Interviewer: Which surface of the target does this minibinder cover?

Designer: A patch formed by two helices and a loop, on a Pseudomonadota aminotransferase, or possibly one domain of it. All structures and binding changes here are computed, and none is confirmed by measurement.

Interviewer: The target sequence is: MSTTTTPAFEIDVRTIPPYERHARIFGQFDDLEIGQALVIVNDHDPVPLHRQFDARSPGQFQWNYLQAGPQLWRVQIDKVASQADSGGGCCSGGACG

The 84-residue starting binder is: SGAWEEAERLVEEIKNAKKGPAAENFANNVQDYFSWAVAVRHNKKEARIARRLMEKSVREQEGPIISKELADRILAMFDKILNQ

This is the structural model for those sequences.
Amino acid sequence: MSTTTTPAFEIDVRTIPPYERHARIFGQFDDLEIGQALVIVNDHDPVPLHRQFDARSPGQFQWNYLQAGPQLWRVQIDKVASQADSGGGCCSGGACG
Amino acid sequence: SGAWEEAERLVEEIKNAKKGPAAENFANNVQDYFSWAVAVRHNKKEARIARRLMEKSVREQEGPIISKELADRILAMFDKILNQ
């Protein structure tokens, strides 16, 4: 449906109630196709979000700062080739290798 | 609801513990973790992961930004949300 020249879906976290932010961000990420990206716009460095992605979707994303403050933070999160359990984090032993 | 209201008050206490951009950034990050707890409270695997990462983040700021007492209260609040 998106036909813009920008390949990324943008979420301005500043406009989302705090209790909805996690669901919105990961819901959008889970809906991405491989090769698409999510851009987070925020007024502070989202370090905990980076850790959440690392724990939840290890090896299934790339993290790039498009703008690193001091007033505006823009982080691009690319969806890269993923395993069957992209939403559940790393499985020990079996499916993860 | 009541648990979230308590969580918001605790975020305000973090800001009052030490003024400045670092304290505000940490308080915002704690709020993000509380939001994560709301989202995953019915998924025990995700809840355990969120709890571990939140604790690591909070312990890194114990001393520079917050007291041990406040850190313990933040973690207890996180657990309270998970039990909702």

How do they meet?

Designer: Mostly through binder helix 2. Its Q31 and S35 meet target P18, D32 forms a salt bridge with target R21, and N29 and Y33 rest on target P48. Binder N28, W36 and A39 touch target H44, Q52 and H22 respectively. Helix 1 adds W4, and helix 3 adds L53. Each mutant is compared with the template, the best design so far.

Interviewer: Binder E8, in helix 1, grazes target P18, while N28 leans on target H44. What is expected of E8D+N28D?

Designer: Binding is likely comparable to the template. D8 hydrogen-bonds to target Y19, but D28 sits near the like charge of target D43, so the effects may cancel.

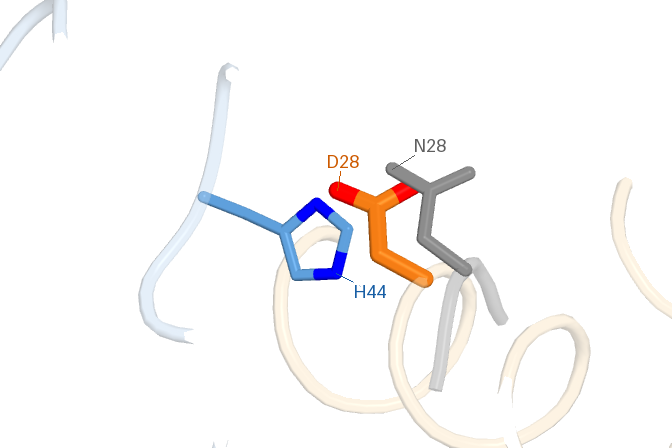
N28D beside target H44, with the old side chain gray, the new one orange and target residues blue. These views use one predicted model apiece and draw its polar contacts as dashes; the discussion ignores those that don't recur across predictions.

Interviewer: Binder H42 lies in a loop, without lasting target contact. Tighter or looser after H42D?

Designer: Neither, really, in the prediction. The aspartate finds no steady partner either, which probably explains it.

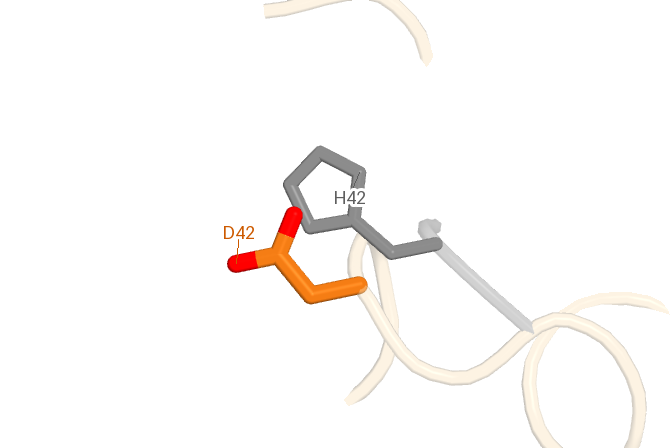
H42D, with no target residue near enough to draw.

Interviewer: Binder Y33 rests on target P48, and E60 in helix 3 has no regular contact. Does Y33H+E60I make the binder stickier?

Designer: No, it is predicted to be about equally sticky. H33 only brushes target Q52, and I60 stays uninvolved. New contacts elsewhere, including a salt bridge from binder E46 to target R56, may compensate.

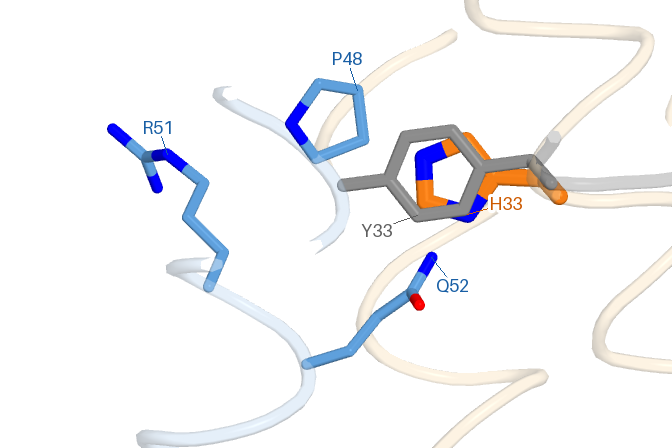
Y33H with target P48, R51 and Q52.

Interviewer: Binder W4 lies against target P18, and E46 in helix 3 just reaches target R56. What happens with W4Y+E46D?

Designer: Predicted binding decreases. The complex has no reliable arrangement, so I cannot describe new contacts or blame either mutation alone.

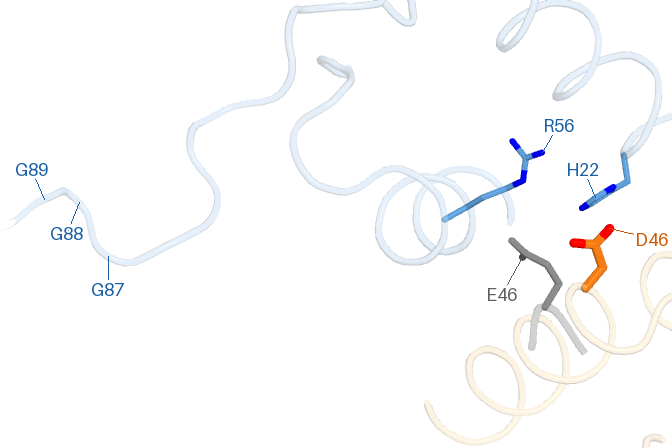
E46D with nearby target residues, including H22 and R56.

Interviewer: Binder N25, in helix 2, skims target H44 and D45. Does N25S favor or disfavor binding?

Designer: It is expected to do neither. Serine loses those glancing contacts, suggesting they contribute little in this template.

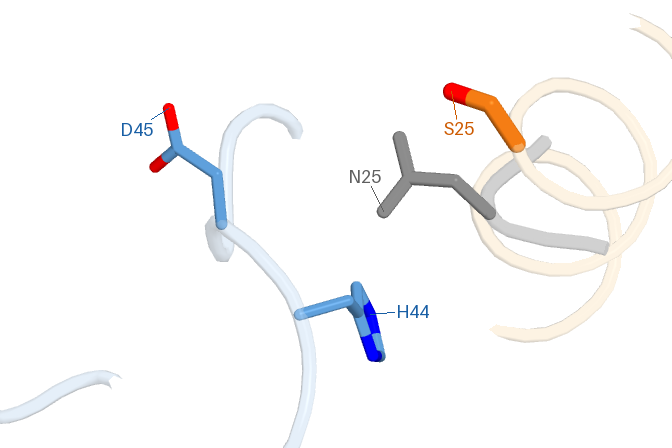
N25S with target H44 and D45.

Interviewer: Binder N28 touches target H44, and L53 touches target R51. Is N28G+L53F predicted to be an improvement?

Designer: Yes, an improvement, and it becomes the template. The G28 backbone hydrogen-bonds to target H44, while F53 lies against target R51. Glycine may allow a closer approach, and an aromatic ring offers arginine a broad face, but their contributions cannot be separated.

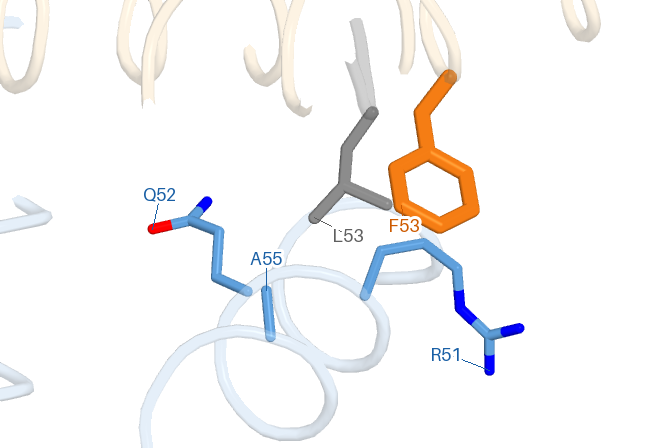
L53F with target R51, Q52 and A55.

Interviewer: Besides its salt bridge, binder D32 hydrogen-bonds to target H44 and touches target P48. W36 lies along target R51 and Q52. What is expected of D32N+W36Y?

Designer: Binding is likely much impaired, and no trustworthy complex emerges. Removing the charge and shrinking the ring could each weaken the center of the interface.

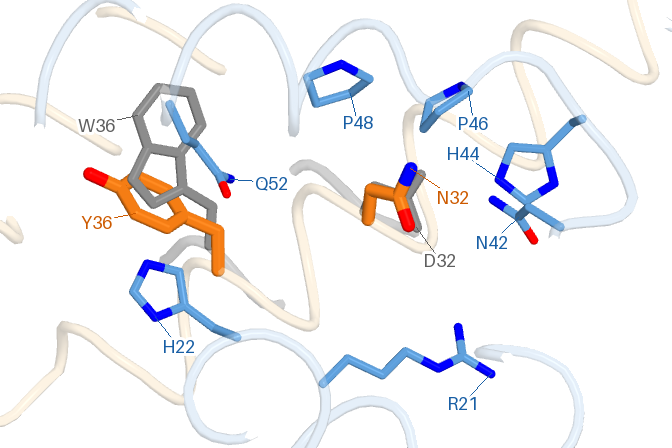
D32N+W36Y with target residues including R21, H44, P48 and Q52.

Interviewer: Binder S35 touches target P18 and hydrogen-bonds to its backbone. Tighter or looser after S35N?

Designer: Looser, by prediction. Asparagine keeps both interactions, so the contacts don't explain the loss. Perhaps the larger side chain fits less comfortably.

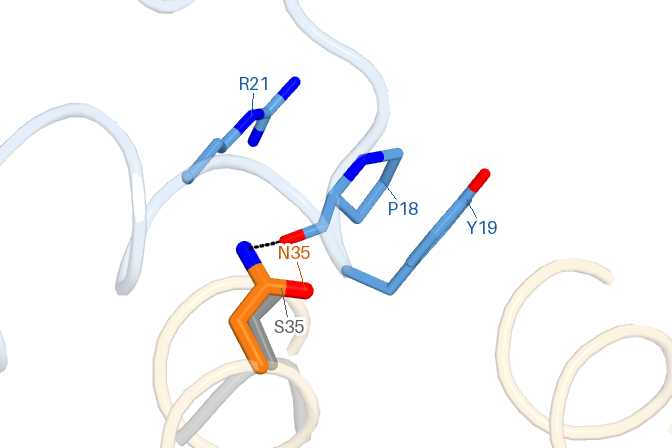
S35N with target P18, Y19 and R21.

Interviewer: Binder G28 has that backbone hydrogen bond to target H44. Does G28P make the binder stickier?

Designer: No, about equally sticky as modelled, so glycine stays. Proline rests against target H44 instead, and binder W4 gains contact with target Y19. The hydrogen bond therefore seems replaceable.

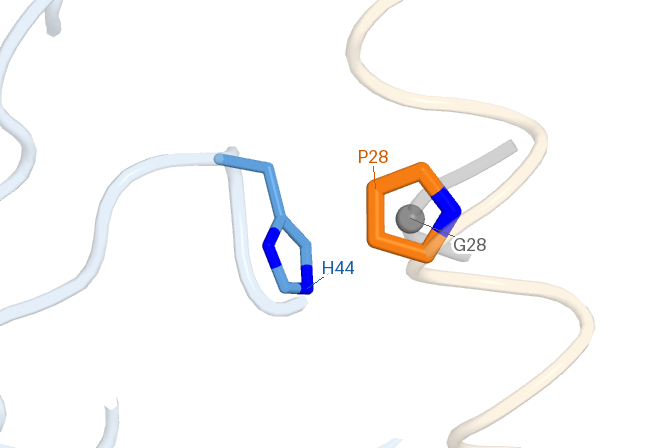
G28P beside target H44.

Interviewer: Binder N29 sits on target P48, and W36 on target R51 and Q52. What happens with N29D+W36Y?

Designer: Predicted binding decreases sharply, with no dependable placement of the binder. Both mutants containing W36Y fare badly, which casts suspicion on it, although it never appears alone.

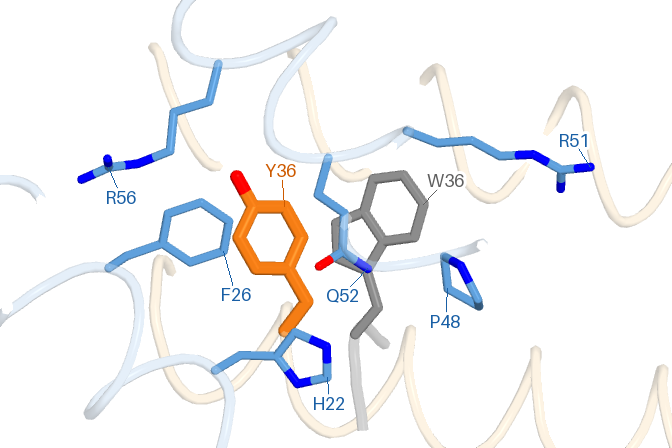
W36Y with target residues including P48, R51 and Q52.

Interviewer: Binder A39 contacts target H22. Does A39M favor or disfavor binding?

Designer: It strongly favors binding in the prediction, and joins the template. Methionine reaches target H22, A23, F26 and R56, so its flexible, nonpolar chain probably fills space that alanine leaves empty. Binder S35 also gains a hydrogen bond to the backbone of target H22, while D32 loses its salt bridge.

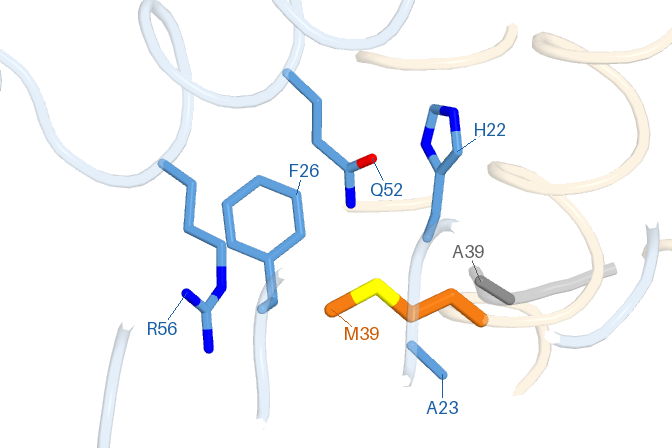
A39M with target H22, A23, F26, Q52 and R56.

Interviewer: Binder M39 occupies that site, and W4 now covers target P18 and Y19. Is W4L+M39Y predicted to be an improvement?

Designer: No, a step backward. L4 keeps only target Y19, and Y39 keeps target H22 and A23 but misses F26 and R56. A rigid ring may follow this surface poorly, though the smaller residue at position 4 could also matter.

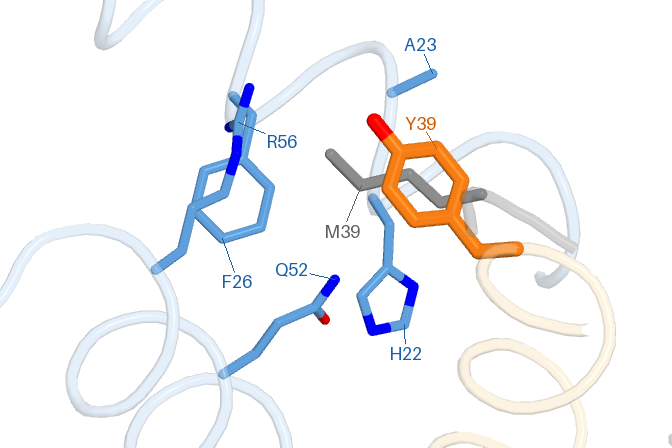
M39Y with target H22, A23, F26, Q52 and R56.

Interviewer: Binder G28 bonds to target H44, and W36 spans target P48, R51 and Q52. What is expected of G28K+W36E?

Designer: Binding is likely severely impaired. K28 forms a salt bridge with target D43, but E36 holds only target Q52, with a hydrogen bond. Plausibly, these polar links cannot replace tryptophan's broad surface.

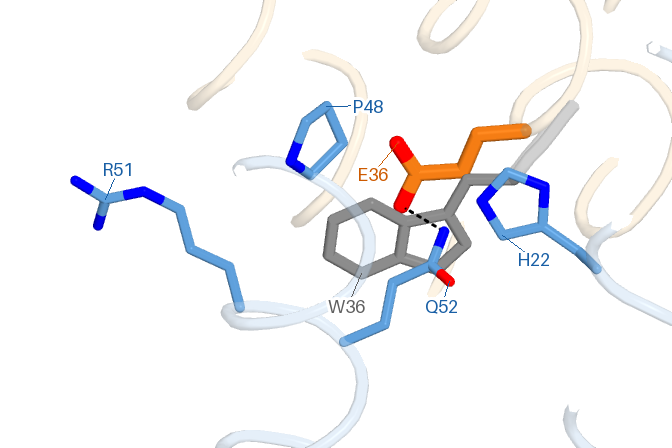
W36E with target H22, P48, R51 and Q52.

Interviewer: Binder M39 touches target H22, A23, F26 and R56. Tighter or looser after M39Q?

Designer: Much looser, as computed. Glutamine retains only target H22. It is about as long as methionine, which suggests that this site needs nonpolar character as well as reach.

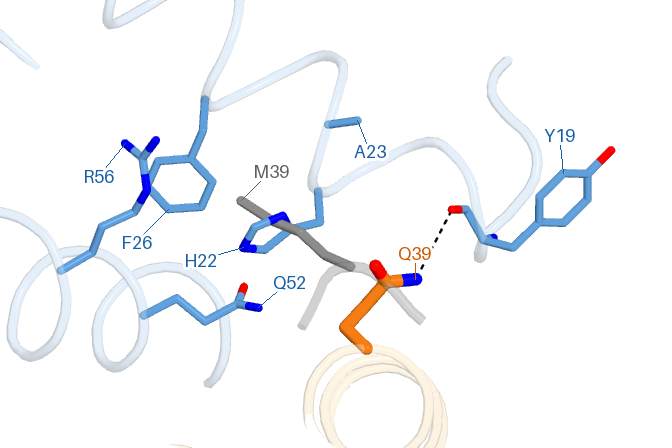
M39Q with target residues including H22, A23, F26 and R56.

Interviewer: Binder Y33 rests on target P48, and I49 in helix 3 grazes target A55. Does Y33M+I49L make the binder stickier?

Designer: No, it is predicted to be far less sticky. Both new residues keep the same partners. Binder M39 loses target A23 and F53 gains target P48, but the contacts hardly explain so large a drop.

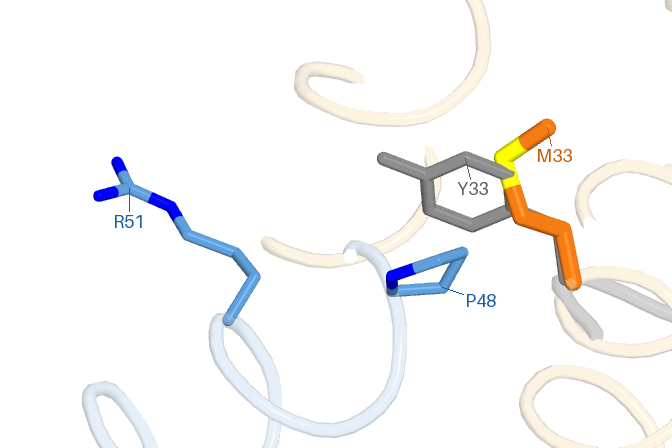
Y33M with target P48 and R51.

Interviewer: Binder N29 meets target P48, and E46 lightly touches target R56. What happens with N29E+E46K?

Designer: Expected binding decreases greatly. E29 contacts target V47 and P48, K46 has no stable partner, and binder S35 and M39 lose target H22 and A23 respectively. Lysine may be repelled by target R56, or an acid may be unwelcome at position 29.

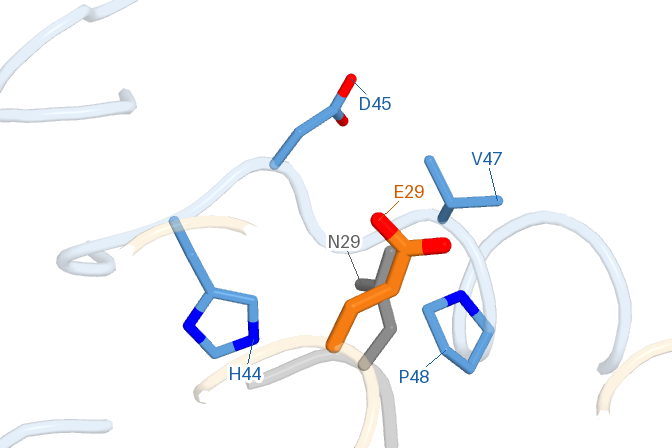
N29E with target H44, D45, V47 and P48.

Interviewer: Which design comes out best overall?

Designer: The one carrying N28G+A39M+L53F, predicted to bind far better than the start, with a confidently modelled interface.

Its sequence is: SGAWEEAERLVEEIKNAKKGPAAENFAGNVQDYFSWAVMVRHNKKEARIARRFMEKSVREQEGPIISKELADRILAMFDKILNQ

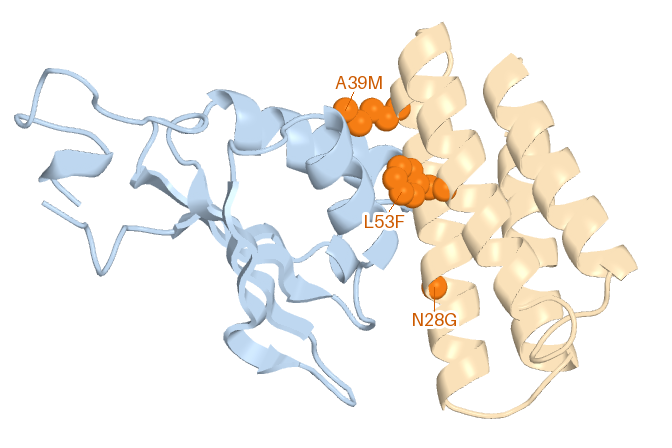
The final complex, with the target pale blue, the binder pale orange and side chains that differ from the start as orange spheres.

Interviewer: What does this target want from a binder?

Designer: The predictions favor an interface carried by binder helix 2. The clearest preference is a long, flexible, nonpolar side chain at 39, where methionine reaches target H22, A23, F26 and R56. They also favor small serine at 35, bonding to the target backbone.

Paired mutations give more tentative support to tryptophan at 36 across target P48, R51 and Q52, aspartate at 32 beside target H44, phenylalanine at 53 against target R51, and tryptophan at 4. Position 28 accepts glycine or proline.

The predictions argue against glutamine at 39 and asparagine at 35. Less certainly, they discourage replacing W36, putting an acid at 29, or combining Y33M with I49L. Overall, close nonpolar fit appears to count for more here than added salt bridges.